The target is the UPF0235 protein Dred_0717: MFDIKEDQNGVVVKVRVQPRASKNSLAGEMEGALKVRLTAPPVDGAANEACCKFFGELFGVAKSKVEIIAGHTGRNKLVHIQGVTEKQARFILK

The starting design is a 69-residue helical minibinder: MTREQFDIVFELATDPEFRRLIREASRRLARRQGADADALTDAELFPYDLSDDVVWAVAQEVLRRRAAQ

Computed backbone of the complex, before any changes:
């Protein structure tokens, strides 16, 4: 099971990003982090923007409702998704 | 950032003080880069990427404030 915390406004998820992938996809979990493959290169915030867009599309929320809280320059990130519960997130992210 | 530090930050990630201080740090970065930080919404702060060192410093400050209670 990947690690997730609920606050009053949404959820925080540990995410491990694999950039330069062939497609955007969920790729299981590793050590409590959700593995996410992104096509974006790991430069100039492109991976961060792609990550926020990916989670926004997955949860049906605007990209602006998805925030990188930590790990902005690394592959291990904390992502907050506004407007969802832990139960909804675990169902969607499996 | 070390695995241990990242796990501590995760435990703090739902703390409103941590979140406020992170956003304050992003506004300072935006100002240094010439943006009108007071006009930015919280969502518009996203492009102002904080280094791992800054995020860790915020986490340490939150822990220090808790210990001072």
């Amino acid at each position: 099971m990947f690690d997730i915390k609920e606050d009053q406004n949404g959820v925080v998820v540990k995410v491990r990003v694999q950039p330069r992938a062939s497609k955007n996809s969920l790729a299981g979990e590793m050590e409590g982090a959700l593995k996410v493959r992104l096509t974006a290169p790991p430069v100039d915030g492109a991976a961060n923007e792609a990550c926020c867009k990916f989670f926004g599309e997955l949860f049906g929320v605007a990209k602006s409702k998805v925030e990188i809280i930590a790990g902005h320059t690394g592959r291990n990130k904390l992502v907050h998704i506004q407007g969802v519960t832990e139960k909804q997130a675990r169902f969607i992210l499996k | 950032m070390t695995r241990e530090q990242f796990d501590i930050v995760f435990e703090l990630a739902t703390d409103p003080e941590f979140r406020r201080l992170i956003r304050e740090a992003s506004r300072r970065l935006a100002r240094r880069q010439g943006a009108d930080a007071d006009a930015l919404t919280d969502a518009e702060l996203f492009p102002y990427d904080l280094s791992d060192d800054v995020v860790w410093a915020v986490a340490q400050e939150v822990l220090r404030r808790r210990a001072a209670q």

The site lies mostly on the target's strands, where nonpolar Val12, Ile69 and Leu78 sit among charged Lys5, Asp7, Lys14 and Glu67. The binder's first helix covers Val12 and Leu78, its second reaches Glu67 and Ile69, and its third, with the following loop, meets target Asn48 and His72. All structures and binding changes here are computed predictions, not experimental observations.

## Candidate 1: Asp49→Glu

The binder's loop receives Asp49→Glu, with a favorable predicted effect on binding. Aspartate rests against target His72. Glutamate keeps that contact and also hydrogen-bonds to target Asn48, probably because its extra methylene extends its reach. This becomes the baseline, the best design so far, on which further replacements are made.

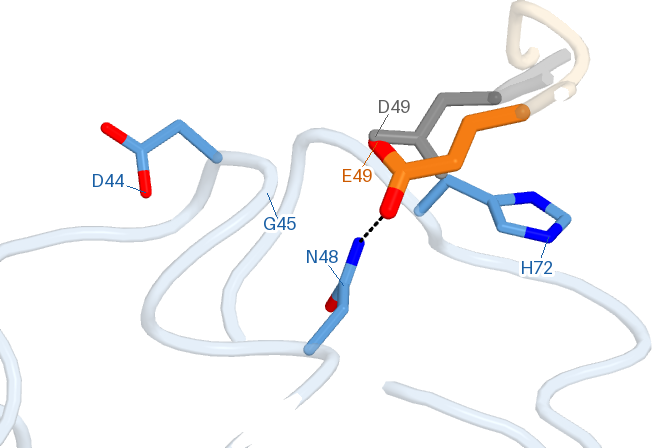
Asp49→Glu is shown with the old side chain gray, the new one orange, and target residues, including Asn48 and His72, blue. Only one of the repeated predictions is pictured each time, with dashes for its possible hydrogen bonds; some don't hold up in repeat predictions, and the text doesn't count them.

## Candidate 2: Glu11→Ser and Ala13→Leu

The first helix receives Glu11→Ser and Ala13→Leu, and predicted binding declines sharply. Serine only grazes target Lys5, losing glutamate's salt bridge and backbone hydrogen bond. Leucine reaches beyond target Val12 to Ile69 and Leu78, while binder Arg19 loses target Glu67, Ile69 and His80. This candidate alone cannot apportion the blame, and neither replacement is kept.

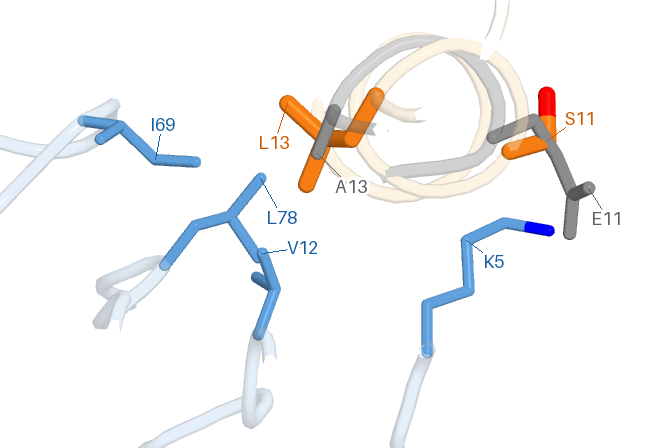
Glu11→Ser and Ala13→Leu appear with target Lys5, Val12, Ile69 and Leu78.

## Candidate 3: Asp7→Glu

The thing to know about Asp7→Glu, in the binder's first helix, is that it leaves predicted binding about the same. The salt bridge to target Lys14 survives, but the longer acid approaches the like charge of target Asp3. The baseline stands.

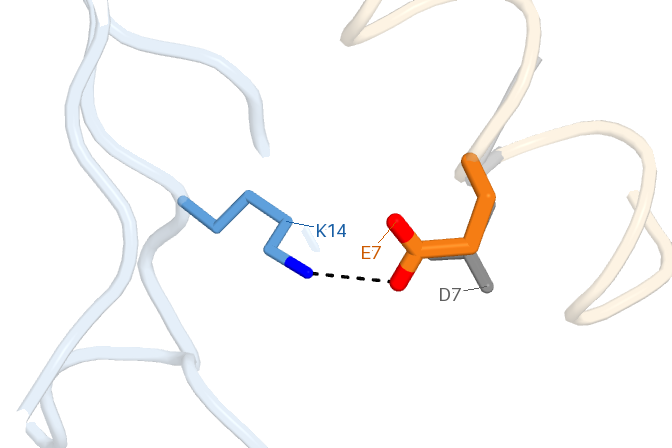
Binder Asp7→Glu appears beside target Lys14.

## Candidate 4: Asp7→Asn

At the same position, Asp7→Asn is neutral for modelled binding. The uncharged amide trades the salt bridge for a hydrogen bond to target Lys14, suggesting that a polar partner suffices here. Aspartate stays.

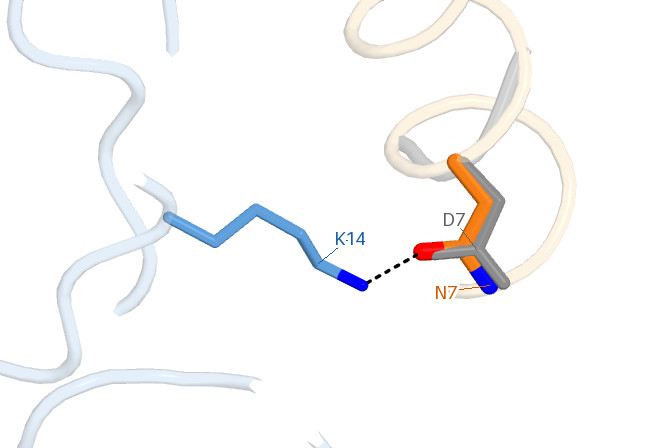
Binder Asp7→Asn appears beside target Lys14.

## Candidate 5: Arg23→Lys

The second helix receives Arg23→Lys, and the predicted outcome is essentially no change. Arginine pairs with target Glu67, whereas the shorter lysine finds no lasting partner, so this particular salt bridge seems dispensable. The baseline keeps arginine.

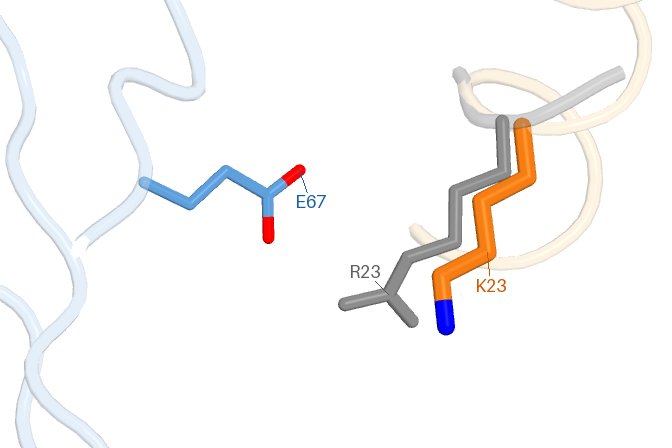
Arg23→Lys is drawn with target Glu67.

## Candidate 6: Ala13→Leu

On its own, Ala13→Leu weakens the predicted interaction. Alanine touches only target Val12, and leucine adds Ile69 and Leu78. However, the binder shifts: its Thr14 leaves target Asp7, and its Arg19 loses target Glu67 and Ile69. The added bulk appears to unseat neighboring contacts, and alanine stays.

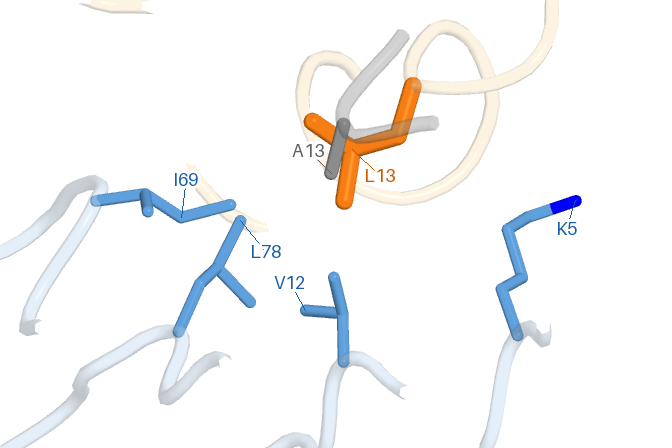
Ala13→Leu appears among target Lys5, Val12, Ile69 and Leu78.

## Candidate 7: Phe46→Ala

In the third helix, Phe46→Ala has a favorable computed effect on binding. The ring lies against target Asn48, Glu49 and Cys52, while alanine makes no persistent contact. The contacts do not explain the gain. Ala46 joins Glu49 in the binder's baseline.

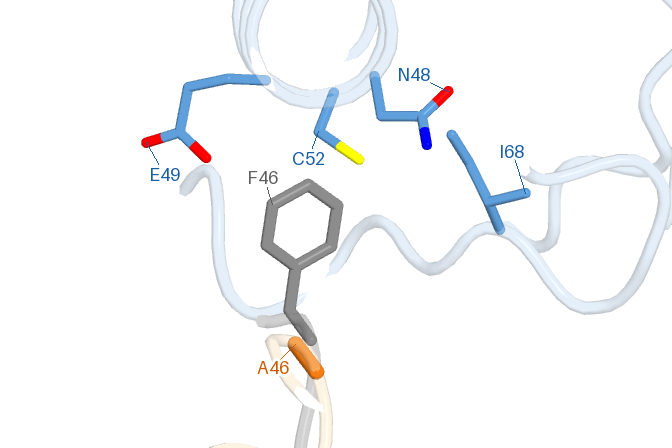
Phe46→Ala appears with target Asn48, Glu49, Cys52 and Ile68.

## Candidate 8: Asp7→Glu

The updated baseline receives Asp7→Glu, and predicted binding again holds level. Glutamate preserves the salt bridge to target Lys14 while nearing target Asp3, so extra length seems to buy nothing. It is not carried forward.

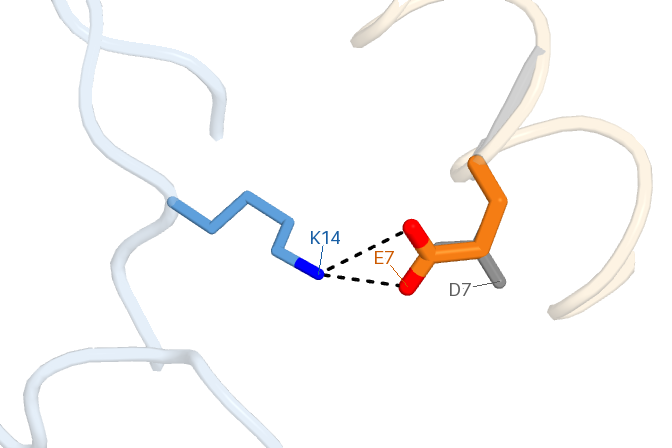
Binder Asp7→Glu is drawn with target Lys14.

## Candidate 9: Leu50→Lys

The loop replacement Leu50→Lys weakens the modelled interaction. Lysine keeps the backbone hydrogen bond to target His72, leans against that residue and forms a salt bridge with target Glu67. Meanwhile, binder Glu49 loses its His72 contact. That displacement may outweigh the gains, though the contacts leave the cause uncertain. Leucine stays.

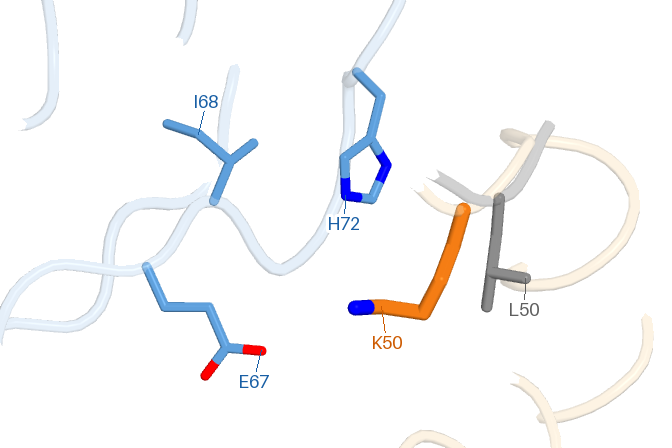
Leu50→Lys appears with target Glu67, Ile68 and His72.

## Candidate 10: Phe6→Tyr

In the first helix, Phe6→Tyr is neutral for predicted binding. Either ring nestles against target Lys14, Asn76, Lys77 and Leu78, and tyrosine adds hydrogen bonds to the target backbone at Val15 and Lys77. These may only repay the cost of taking its hydroxyl out of water. The baseline is unchanged.

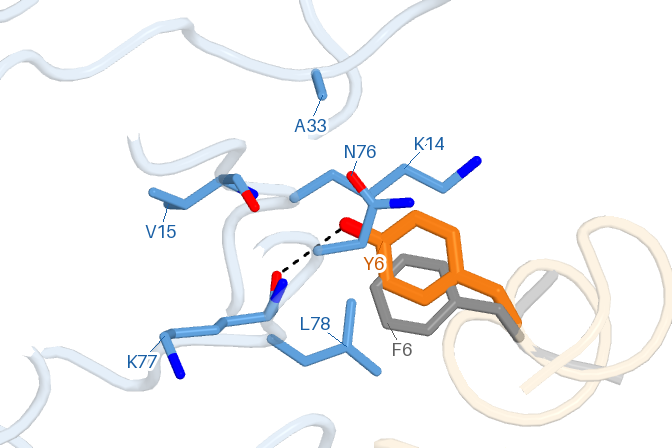
Phe6→Tyr appears among target Lys14, Val15, Asn76, Lys77 and Leu78.

## Candidate 11: Phe10→Met and Ala13→Val

The first helix receives Phe10→Met and Ala13→Val, and computed binding falls steeply. Methionine retains the ring's contacts with target Asp3, Ile4, Lys5, Val12 and Leu78 but loses Lys14. Valine extends to target Ile69, and binder Arg19 loses its salt bridge to target Glu67. Loss of the ring, crowding at position 13, or both could be responsible. Both replacements are dropped.

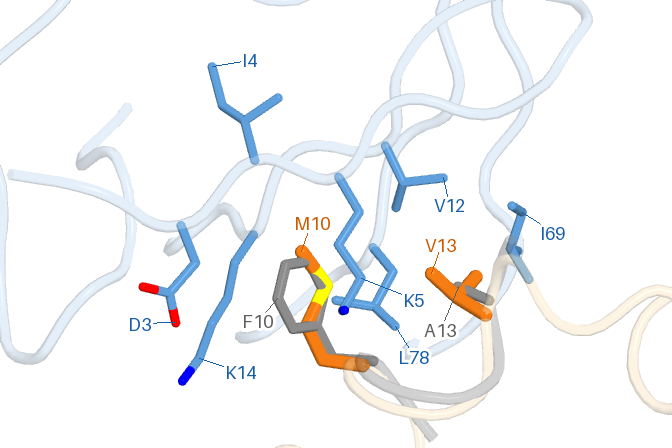
Phe10→Met and Ala13→Val appear with target residues including Val12, Lys14, Ile69 and Leu78.

## Candidate 12: Ser26→Arg and Pro47→Gly

Together, Ser26→Arg in the second helix and Pro47→Gly in the third strengthen the predicted interaction. Serine has no stable partner, whereas arginine forms a salt bridge with target Glu67 and hydrogen-bonds to target His72 and the Ile68 backbone. Its long, positive side chain suits that mix of acceptors.

Neither residue at binder position 47 steadily engages the target, but glycine's flexibility may help binder Ala46 make its new contact with target Glu67. The contributions cannot be separated, and both replacements enter the baseline.

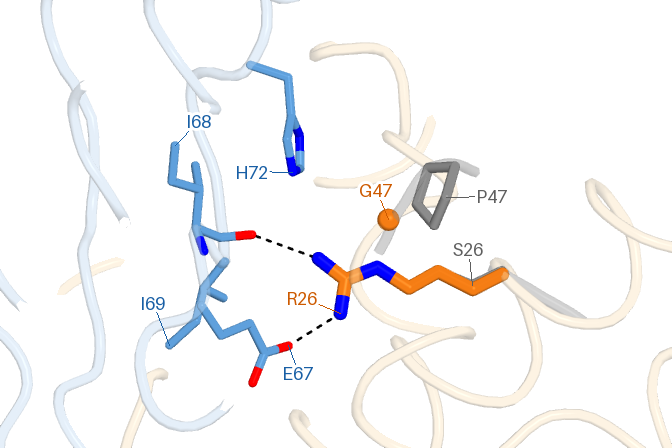
Ser26→Arg and Pro47→Gly appear with target Glu67, Ile68, Ile69 and His72.

## Candidate 13: Phe10→Asp and Glu49→Arg

The binder replacements Phe10→Asp and Glu49→Arg are strongly unfavorable for predicted binding. Aspartate forms salt bridges with target Lys5 and Lys14 but gives up most of the ring's packing, and binder Asp7 loses its own bridge to Lys14. In the loop, arginine keeps target His72 but loses Asn48. The new charge pairs seem unable to offset these losses, though neither replacement is isolated. The baseline stands.

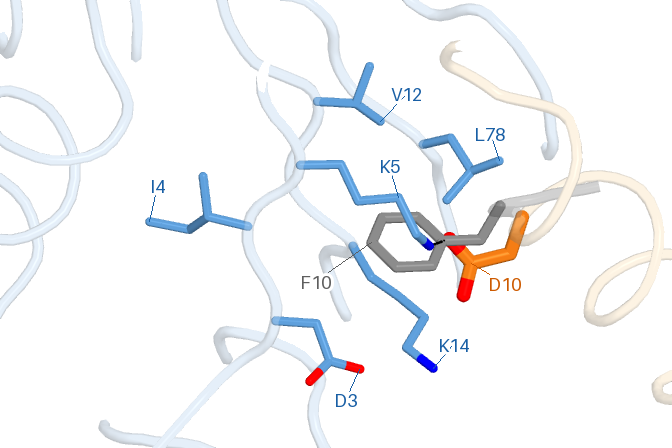
Phe10→Asp appears among target Asp3, Ile4, Lys5, Val12, Lys14 and Leu78.

## Candidate 14: Ala13→Leu

The current baseline receives Ala13→Leu, and the predicted outcome is a large decline. Leucine again adds target Ile69 and Leu78, while binder Phe18 and Arg19 lose Ile69, and binder Glu11 loses its backbone hydrogen bond to target Lys5. Leucine probably competes for surface its neighbors already cover. Alanine remains.

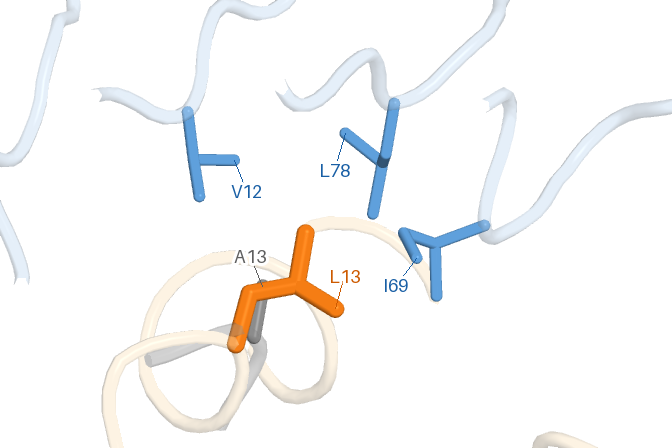
Ala13→Leu is drawn with target Val12, Ile69 and Leu78.

## Candidate 15: Gln33→Arg

In the second helix, Gln33→Arg leaves the modelled interaction much as it is. Neither side chain holds a contact with the target, which likely explains the indifference. Glutamine stays.

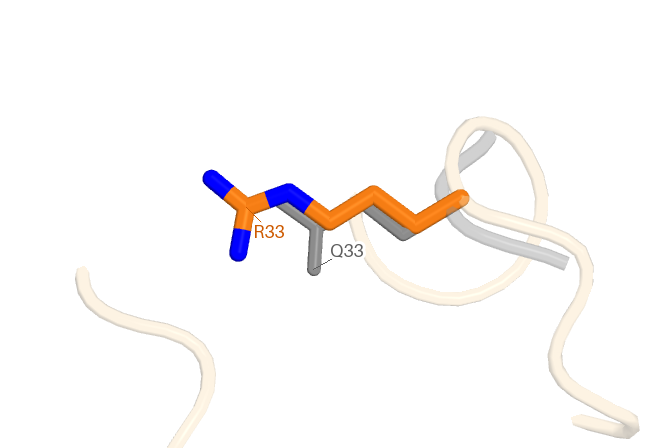
Gln33→Arg is shown with no target residue close enough to draw.

## Candidate 16: Arg19→Tyr

Also in the second helix, Arg19→Tyr has an unfavorable predicted effect. Arginine bridges target Asp7 and Glu67 while lying against target Ile69 and His80. Tyrosine keeps only Ile69, suggesting that an uncharged ring serves this acidic spot poorly. Arginine is retained.

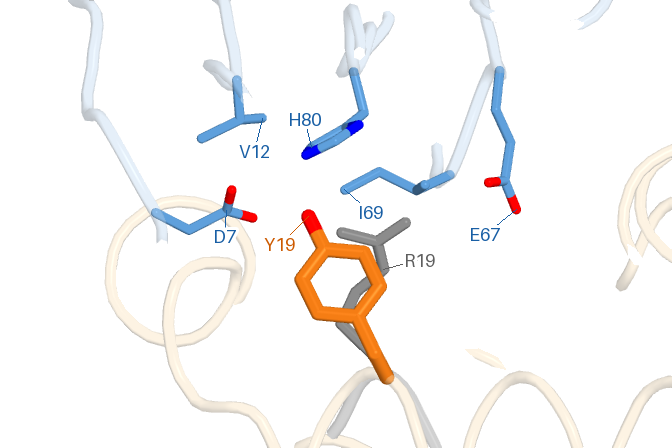
Arg19→Tyr appears with target Asp7, Val12, Glu67, Ile69 and His80.

## Candidate 17: Thr14→Val and Ala46→Arg

The binder receives Thr14→Val, in the loop after the first helix, and Ala46→Arg. Computed binding shows no real change. Valine, similar in shape to threonine, still touches target Lys5 and Asp7. Arginine stays against target Glu67 and hydrogen-bonds to the target's Ser64 backbone, while binder Glu11 loses its backbone bond to Lys5. The effects may be small or may cancel, and neither replacement is kept.

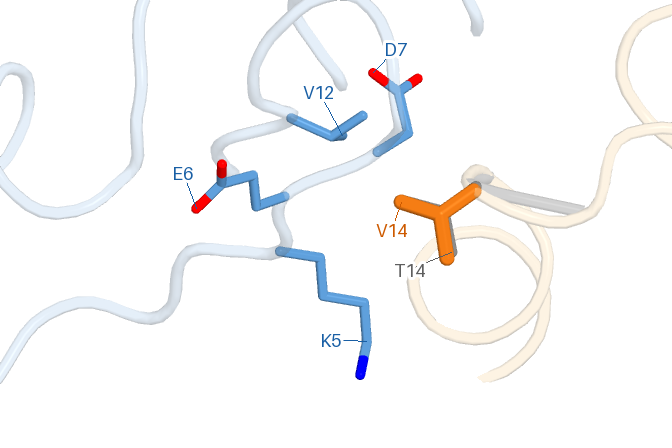
Thr14→Val appears with target Lys5, Glu6, Asp7 and Val12.

## What the predictions favor

The best design is candidate 12, which carries Ser26→Arg, Phe46→Ala, Pro47→Gly and Asp49→Glu. Its interface is modelled with confidence, and it is predicted to bind far better than the starting design.

Its sequence is: MTREQFDIVFELATDPEFRRLIREARRRLARRQGADADALTDAELAGYELSDDVVWAVAQEVLRRRAAQ

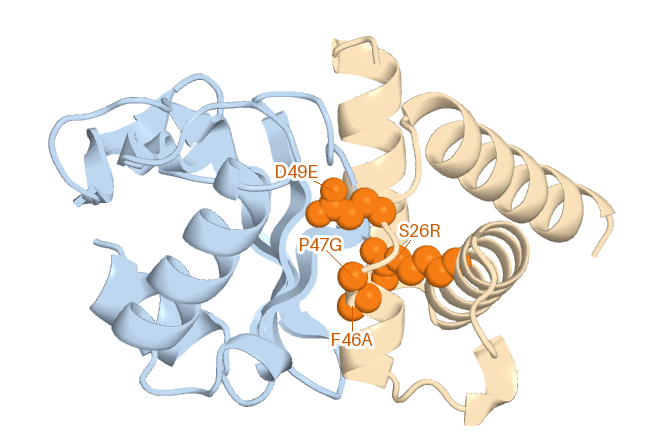
The final complex shows the target in pale blue and the binder in pale orange, with side chains that differ from the start as orange spheres.

In the binder's first helix, the predictions favor aromatic rings at positions 6 and 10, lying over target Leu78 and its neighbors, and a small alanine at 13. Around target Glu67, they favor binder Arg19, which also reaches target Asp7, and binder Arg26, tested only alongside Gly47. Toward target Asn48 and His72, they prefer glutamate to aspartate at binder position 49, leucine to lysine at 50, and alanine to phenylalanine at 46. Binder positions 7, 23 and 33 tolerate the polar alternatives tried.

The predictions argue against adding bulk at position 13 or exchanging Arg19 for an uncharged ring and, from paired replacements only, against giving up Phe10 or Glu11. On this target, a new contact is most likely to help when it leaves the established ones in place.